# Fitting a minibinder to a Galbibacter oxidase-family protein

A leucine flanked by two arginines sits at the centre of this site, on a strand of a pyridoxamine 5'-phosphate oxidase family protein from Galbibacter. The binder, a 66-residue miniprotein, meets it with a loop and three strands. All structures and changes in binding here are computed predictions, not measurements.

Target sequence: MKTNAYFRTAKQELLDAIKDVKHPFRYFTMATIGINHSPRLRTVVLREVQDDLALTIYTDKRSKKVTHLKENNNVCLLFFNHNEMLQLKVDGKAFLEADEKIIQHGWKQVKVSSKKDYSTSRDPGTKIKDPEMIEYLENVNHFAIIHIIPSKIEYLQLKKDKHIRVLYAKEPTGWEGTFLVP

Starting binder: NDFEQDFEPQAITRRPDGSNVAIFTQYIPEDDDDDDIYRAFLVAIIYRGGEILDIELLGSRRVRFR

Modelled complex:
């Protein structure tokens, strides 16, 4: 299929972001619908990419993104590689991991220097006057894992002499690609 | 490592087809060797009835925070 090369490129860019913290896809945008039915977005960190393009992020159970997902788990993701002028838009559904053994396994993989991020006594985003006022809990963490199951991926790459736009839709037989007008 | 701060829209407008457009500025780290370097993204989310219809990158620029 003529669209397969761009799918392989998209997948490789996501995989490279797992291996290289400097890769532009490492940090990406996740949009959710808030309680008031208007959108919110934030920057998240790509932690895992599975062969079928299921994605994993780590988060704090107390964050507003988790609250939003409990009401509406449809998400829209935006990845942008400025160096390649490559954008991926991903539509999908997000799920909180419920298996405590999987959560604990993921927690063990978190770098020691990062574990404090999930152990603050107050919710992420709480206003404080001074960073030294941050309190950390012992023996308690609010670590959570979110899995994102994509249903559509839109590939857009701006090239000097032409632009490429492809829509990939997940079907029972696999990902089906269709070229679109850029 | 996760960024926990949600961004609220700076502006919301209604399109003639009945959808809404929410405009955001989002900052993403760009240089792992310099914690003060970010890329600012101007992002539009098109939505209707609690459903995201599209997300558009309107532009970006490199910024330095002190």
């Amino acid at each position: 299929m003529k669209t397969n090369a761009y799918f392989r490129t998209a997948k490789q860019e996501l995989l490279d972001a797992i291996k290289d913290v400097k890769h532009p896809f490492r940090y990406f945008t996740m949009a959710t619908i808030g309680i008031n039915h208007s959108p919110r977005l934030r920057t998240v960190v790509l932690r895992e990419v599975q062969d079928d393009l299921a994605l994993t992020i780590y988060t704090d159970k107390r964050s507003k993104k988790v609250t939003h997902l409990k009401e509406n788990n449809n998400v829209c993701l935006l990845f942008f590689n400025h160096n390649e002028m490559l954008q991926l838009k991903v539509d999908g559904k997000a799920f909180l991991e419920a298996d405590e053994k999987i959560i604990q396994h993921g927690w063990k993989q978190v770098k020691v220097s990062s574990k404090k991020d999930y152990s603050t006594s107050r919710d992420p985003g709480t206003k404080i006057k001074d960073p030294e006022m941050i309190e950390y809990l012992e023996n308690v963490n609010h670590f959570a894992i979110i899995h994102i199951i994509p249903s559509k991926i839109e590939y857009l790459q701006l090239k000097k002499d032409k632009h490429i736009r492809v829509l990939y839709a997940k079907e029972p037989t696999g990902w089906e690609g269709t070229f679109l007008v850029p | 490592n996760d960024f926990e701060q949600d961004f609220e829209p700076q502006a919301i407008t209604r399109r003639p087809d009945g959808s809404n457009v929410a405009i955001f500025t989002q900052y993403i780290p760009e240089d792992d060797d310099d914690d003060d370097i970010y890329r600012a993204f101007l992002v539009a989310i098109i939505y209707r009835g609690g459903e995201i219809l599209d997300i558009e990158l309107l532009g970006s620029r490199r910024v330095r925070f002190r």

Each trial modifies the incumbent, the best design so far. Substitutions are always in the binder, and the residues they contact belong to the target.

## Trial 1

Phe7 to Tyr alters a loop residue that lies against target Leu41 and Arg42, and Val43 to Ile a strand residue touching Leu41. Binding rises, per the model, and both substitutions carry forward. Tyr7 keeps those contacts and a backbone hydrogen bond to Leu41. Ile43 additionally reaches Leu78, plausibly filling hydrophobic space, though neither substitution is isolated.

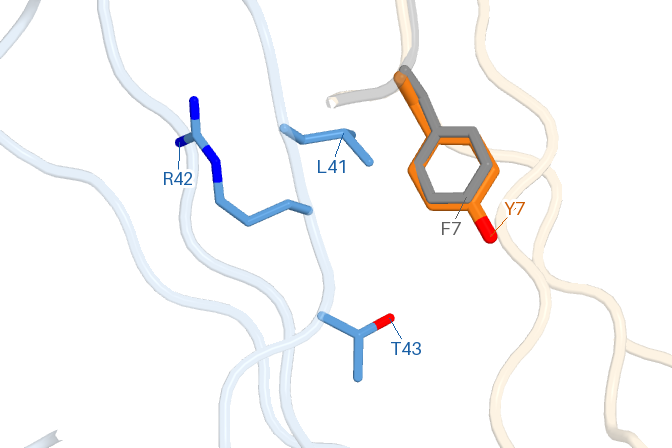
Phe7 to Tyr beside target Leu41, Arg42 and Thr43, with the old side chain gray, the new orange and the target blue. In every panel, a dashed line is a polar contact in that particular model; the text follows the consensus of the predictions, so the two can differ.

## Trial 2

The substitutions are Asp6 to Trp, Gln26 to Met and Pro29 to Ile. Asp6 forms salt bridges with target Arg40 and Arg42, Gln26 hydrogen-bonds to Thr29 and Thr43, and Pro29 grazes Tyr27. The predicted hold is far looser. Trp6 and Ile29 find no lasting partner, and Met26 only brushes Thr29. Losing two polar anchors probably explains it.

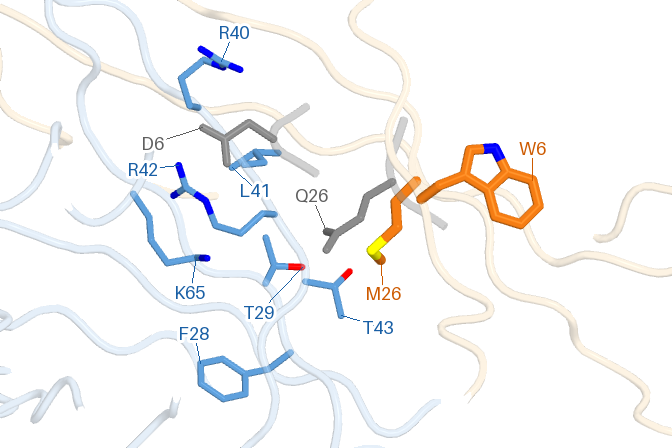
Gln26 to Met and Asp6 to Trp near target Thr29, Arg40, Arg42 and Thr43.

## Trial 3

Asp2 to Phe replaces a salt-bridge partner of target Arg47. Ile43 to Trp and Tyr47 to Asp change residues resting on Leu41 and Leu78, and on Ser38 and Pro39, respectively. With these installed, the binder is expected to be far inferior. Phe2 skims Thr43, and Asp47 keeps only Pro39. Trp43 touches both leucines, but binder Phe24 and Gln26 lose packing, suggesting crowding.

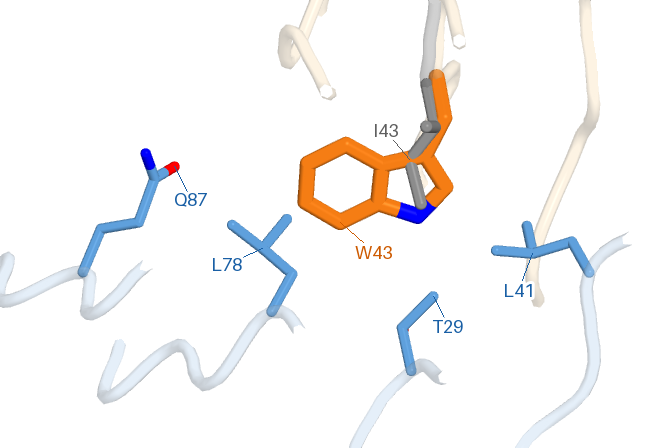
Ile43 to Trp among target Thr29, Leu41, Leu78 and Gln87.

## Trial 4

Phe3 to Trp, Asp6 to Leu and Glu8 to Ala all fall in the binder's first loop. Phe3 covers target Tyr27 and Thr43, while both acids pair with Arg40, and Asp6 with Arg42 too. Predicted affinity turns out lower. Trp3 retains the contacts and Leu6 lies against Arg40 and Lys64, but Ala8 hardly reaches Arg40. The missing salt bridges are the likeliest cost.

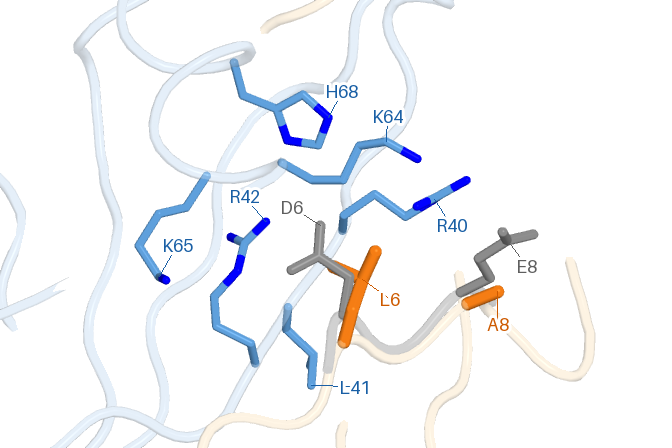
Asp6 to Leu and Glu8 to Ala near target Arg40, Arg42 and Lys64.

## Trial 5

Asp2 to Asn, Glu8 to Pro and Asp32 to Pro remove acids that meet target Arg47, Arg40 and Lys22, respectively. In this model, binding appears no better or worse, and the incumbent stays. Asn2 and Pro8 make only glancing contact, while Pro32 still touches Lys22. These charges seem dispensable, which points to Asp6 in the previous trial.

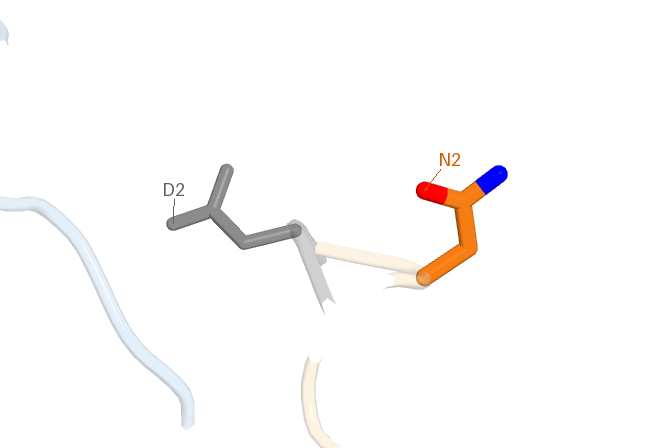
Asp2 to Asn, with the old binder laid onto the new pose and no target residue near enough to draw.

## Trial 6

Tyr7 to Phe restores the original ring beside target Leu41 and Arg42, and Ile28 to Phe enlarges a strand residue touching Tyr27 and Thr43. This binder is a weaker predicted hit than the incumbent. Phe28 gains no partners, and Phe7 keeps its backbone bond but loses its packing. Tyrosine may seat better, although either substitution could be responsible.

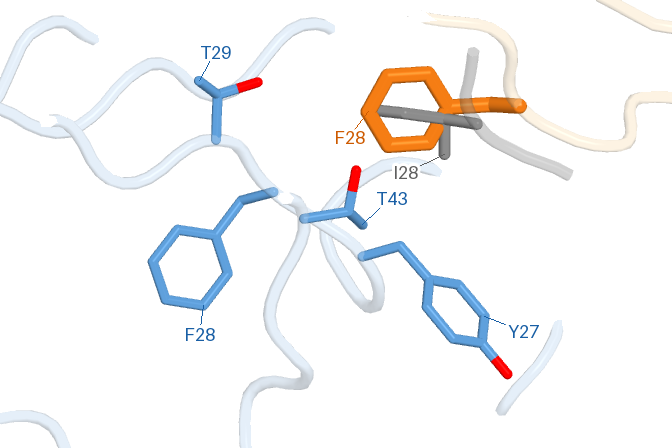
Ile28 to Phe beside target Tyr27, Phe28, Thr29 and Thr43.

## Trial 7

Asp2 to Asn and Asp32 to Pro return, beside target Arg47 and Lys22, now with Phe41 to Met, whose original ring lies on target Phe80. Modelled binding rises, and all three join the incumbent. Asn2 has no stable contact, Pro32 keeps Lys22, and Met41 keeps Phe80, which binder Arg39 now also touches. Flexible methionine may fit this ring better, but Pro8 could have masked a benefit from the other two in trial 5.

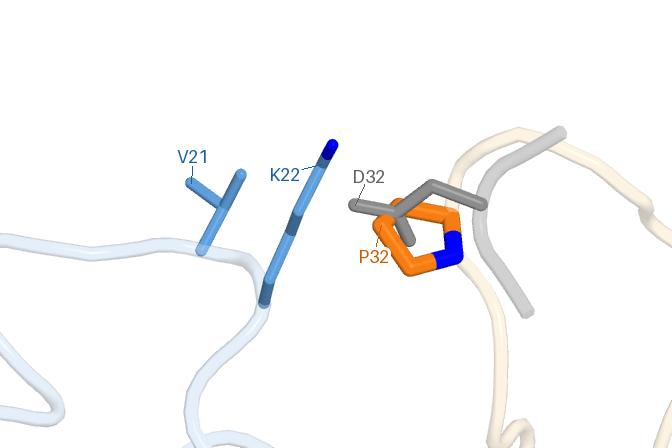
Asp32 to Pro beside target Val21 and Lys22.

## Trial 8

Ala22 to Leu adds bulk against target Pro39, and Ile55 to Trp does so against Cys76, Leu78 and Lys89. The computed hold is much looser. Leu22 keeps Pro39 and Trp55 spreads to Thr29, Ala31 and Leu77, but binder Phe24 loses Pro39 and Arg40. The larger side chains may displace existing packing.

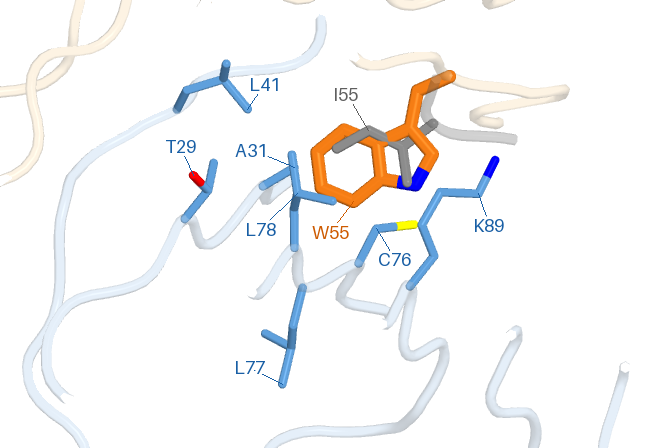
Ile55 to Trp among target Thr29, Ala31, Cys76, Leu78 and Lys89.

## Trial 9

Ala22 to Gly and Asp33 to Gly strip side chains that touch target Pro39 and pair with Lys22, respectively. The model rates this binder equivalent, so the incumbent stands. Neither glycine maintains contact, implying that both interactions contribute little.

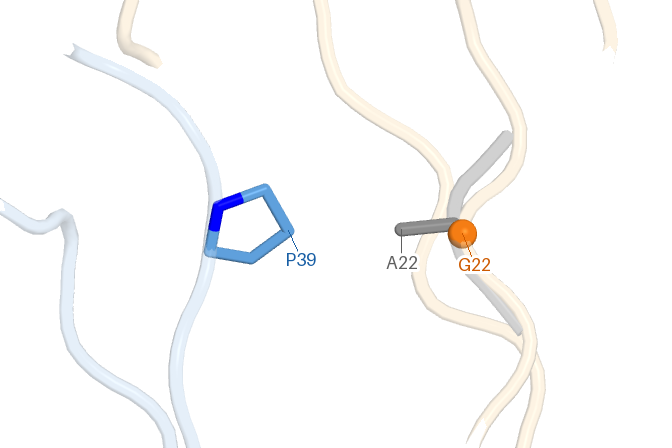
Ala22 to Gly beside target Pro39.

## Trial 10

Phe3 to Trp changes the ring covering target Tyr27, Thr43 and Val45, and Met41 to Asp changes a partner of Phe80. Computed affinity comes out lower. Trp3 merely grazes Thr43, and Asp41 disengages. A carboxylate probably suits the aromatic surface poorly, though Trp3 may share the cost.

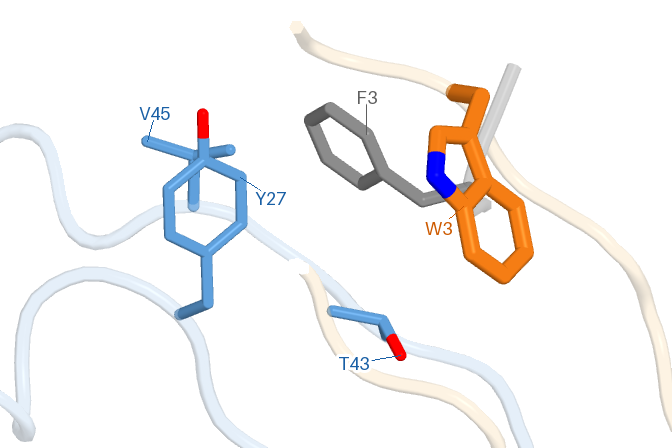
Phe3 to Trp near target Tyr27, Thr43 and Val45.

## Trial 11

This trial combines Phe24 to Val, Glu51 to Tyr and Ile52 to Val. Phe24 spans target Pro39 to Leu41, Glu51 brushes Ile33, and Ile52 covers Ala31 to Ile33 and Cys76. The model suggests worse binding. Tyr51 reaches Asn74, but Val24 retains only Leu41, and Val52 only Ile33 and Cys76. The valines likely leave hydrophobic space unfilled.

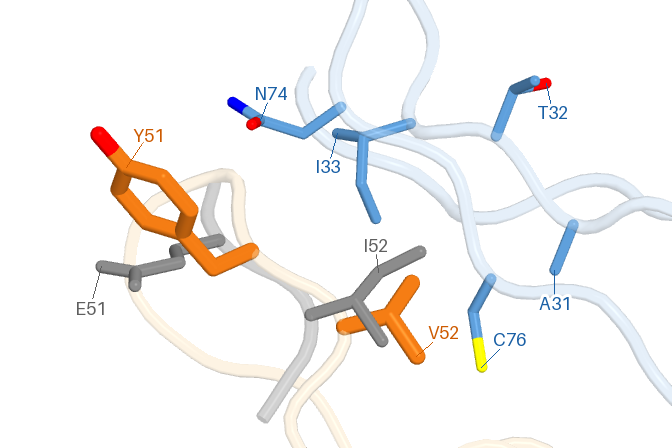
Ile52 to Val and Glu51 to Tyr near target Ala31, Ile33, Asn74 and Cys76.

## Trial 12

Ile28 to Thr, Tyr47 to Trp and Ile52 to Asp alter contacts with target Tyr27, with Ser38 and Pro39, and with the Ala31 patch, respectively. The result is a far weaker predicted hit. Thr28 keeps Tyr27 and Trp47 adds a hydrogen bond to the His37 backbone, but Asp52 loses every partner. Putting charge on that largely nonpolar patch is the probable penalty.

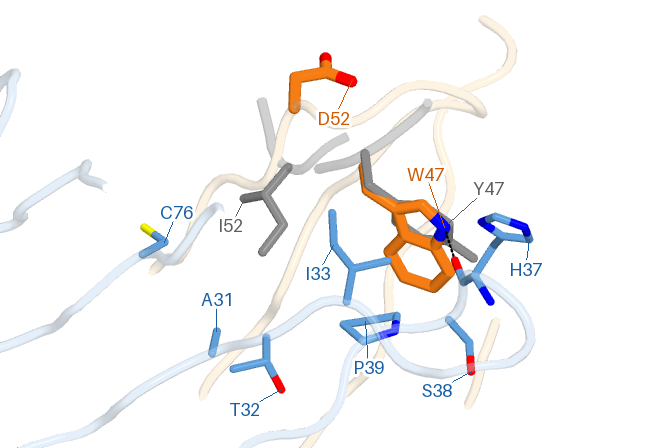
Tyr47 to Trp and Ile52 to Asp near target Ala31, Ile33, His37, Pro39 and Cys76.

## Trial 13

Phe3 to Ser and Ile28 to Tyr replace two partners of target Tyr27, while Asp6 to Lys reverses the charge facing Arg40, Arg42 and Lys64. Binding drops, according to the model. Tyr28 adds hydrogen bonds to Thr29 and the Leu78 backbone, yet binder Gln26 loses Thr29, Ser3 disengages and Lys6 only skims Leu41. Lost salt bridges and competition for Thr29 could both contribute.

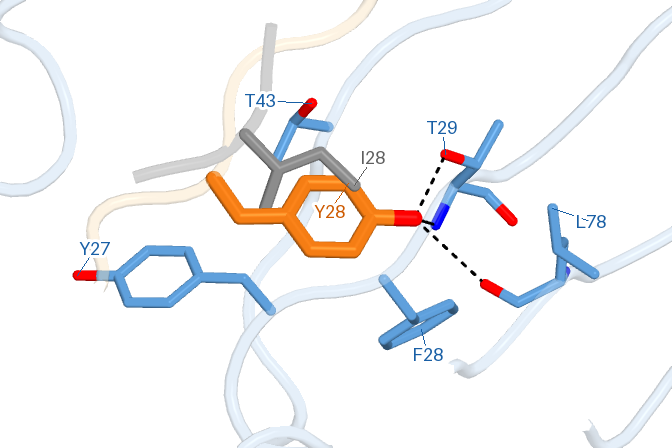
Ile28 to Tyr among target Tyr27, Phe28, Thr29, Thr43 and Leu78.

## Trial 14

Asp6 to Glu lengthens the acid bridging target Arg40 and Arg42. Ile28 to Ala and Glu30 to Asp shorten residues that touch Tyr27 and hydrogen-bond to His82, respectively. The modelled hold loosens. Glu6 keeps Arg42 and bonds to the Lys65 backbone but loses Arg40, while Ala28 and Asp30 scarcely reach their partners. Side-chain length seems to matter, though at which position is unresolved.

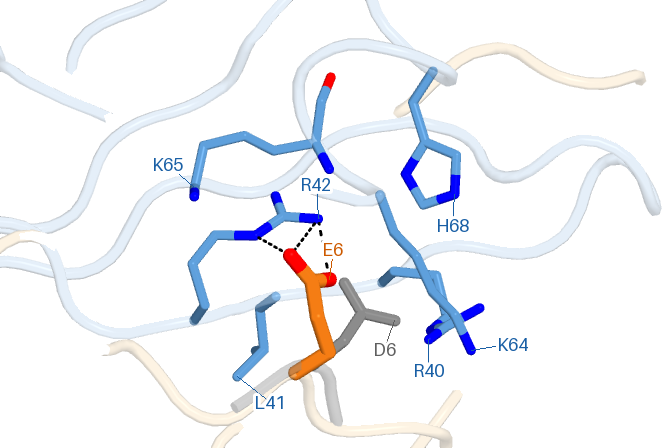
Asp6 to Glu near target Arg40, Arg42, Lys64 and Lys65.

## Trial 15

Glu4 to Ala and Glu8 to Arg replace acids paired with target Lys65 and Arg40. An equivalent binder is predicted, and neither is kept. Ala4 drops out of contact, and Arg8 sits near the like charges of Arg40 and Lys64. Such tolerance suggests these salt bridges are peripheral.

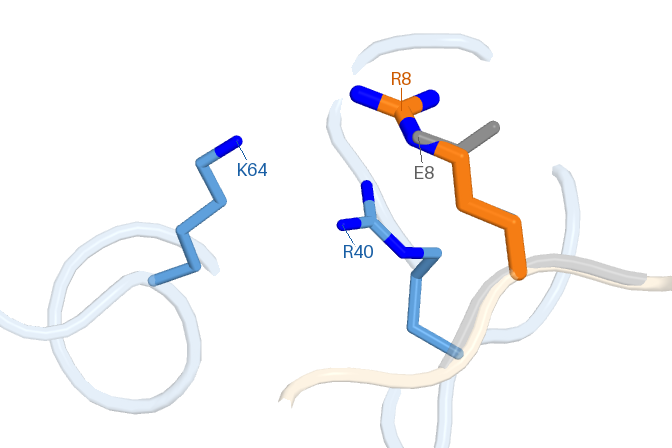
Glu8 to Arg beside target Arg40 and Lys64.

## Trial 16

Phe3 to Ile and Glu8 to Asp shrink residues at target Tyr27, Thr43 and Val45, and at Arg40, respectively. Ser60 to Asn enlarges one grazing Phe80. Expected affinity is essentially unchanged, leaving the incumbent in place. Ile3 keeps only Tyr27, Asp8 preserves the salt bridge, and Asn60 settles against Phe80. Small gains and losses may cancel.

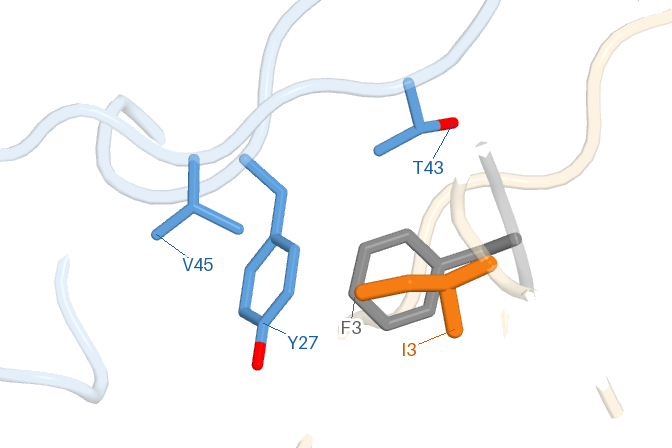
Phe3 to Ile near target Tyr27, Thr43 and Val45.

## Trial 17

Glu4 to Gln neutralises the partner of target Lys65, and Gly50 to Phe adds a ring where the backbone bonds to Asn72. Modelled binding appears neither better nor worse, so nothing carries forward. Gln4 makes only faint contacts, while Phe50 keeps the bond and reaches Gly34, Ile35 and His37. Binder Asp6 loses its Arg40 salt bridge, perhaps offsetting the added surface.

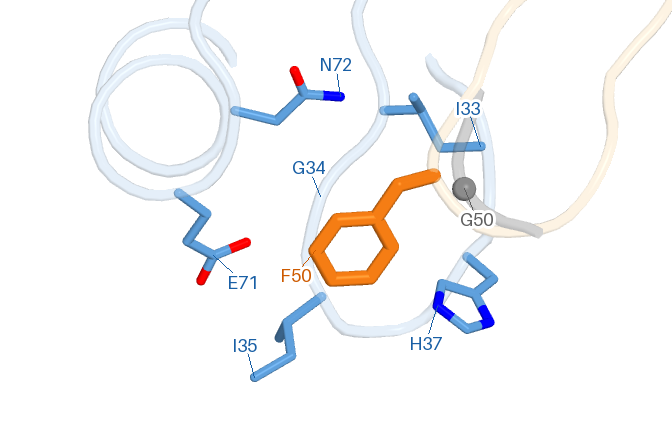
Gly50 to Phe near target Gly34, Ile35, His37 and Asn72.

## Trial 18

The substitutions are Ile43 to Tyr, Ile55 to Val and Leu57 to Tyr. Ile43 touches target Leu41 and Leu78, Ile55 meets Cys76, Leu78 and Lys89, and Leu57 rests on Phe80. This is a much weaker computed hit. Tyr43 keeps both leucines, but Val55 packs only against Cys76 and Tyr57 leaves Phe80. The binder shifts and its Gln26 loses Thr29, again suggesting that a ring crowds position 43.

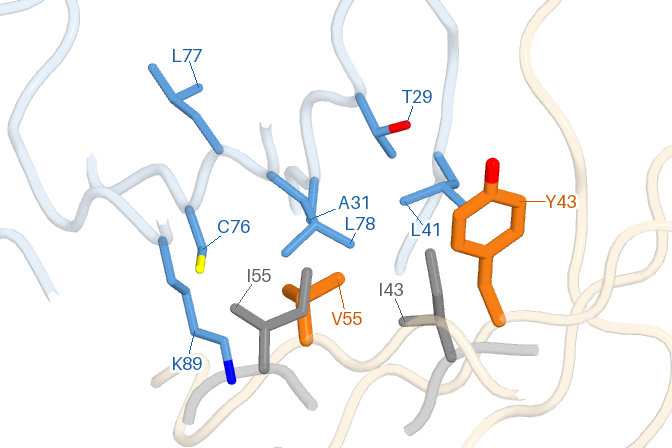
Ile55 to Val and Ile43 to Tyr near target Leu41, Cys76, Leu78 and Lys89.

## The best design

The trial 7 design is best overall, with a confidently modelled interface and far better predicted binding than the start. It carries Asp2 to Asn, Phe7 to Tyr, Asp32 to Pro, Phe41 to Met and Val43 to Ile.

Final binder: NNFEQDYEPQAITRRPDGSNVAIFTQYIPEDPDDDDIYRAMLIAIIYRGGEILDIELLGSRRVRFR

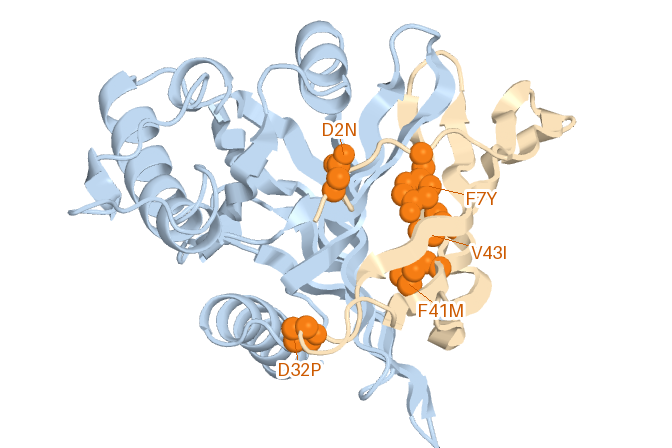
The final complex, with the target pale blue, the binder pale orange and side chains that differ from the start as orange spheres.

## What this target wants

Every trial changes several residues, so individual preferences are inferences. The predictions favor close-fitting hydrophobic side chains on the binder's strands: Phe24 over target Pro39 to Leu41, Ile43 between Leu41 and Leu78, Ile52 and Ile55 around Cys76, and Met41 on Phe80. They also favor Tyr7 beside target Leu41 and Ile28 on Tyr27.

Two polar binder residues appear central: Asp6, bridging target Arg40 and Arg42, and Gln26, hydrogen-bonding to Thr29 and Thr43. The acids at binder positions 2, 4, 8, 32 and 33 look negotiable.

The predictions argue against large rings at binder positions 43 and 55, acids at 41 and 52, and smaller residues at 24 and 52. Added contacts do not appear to help when they come at the expense of these central ones.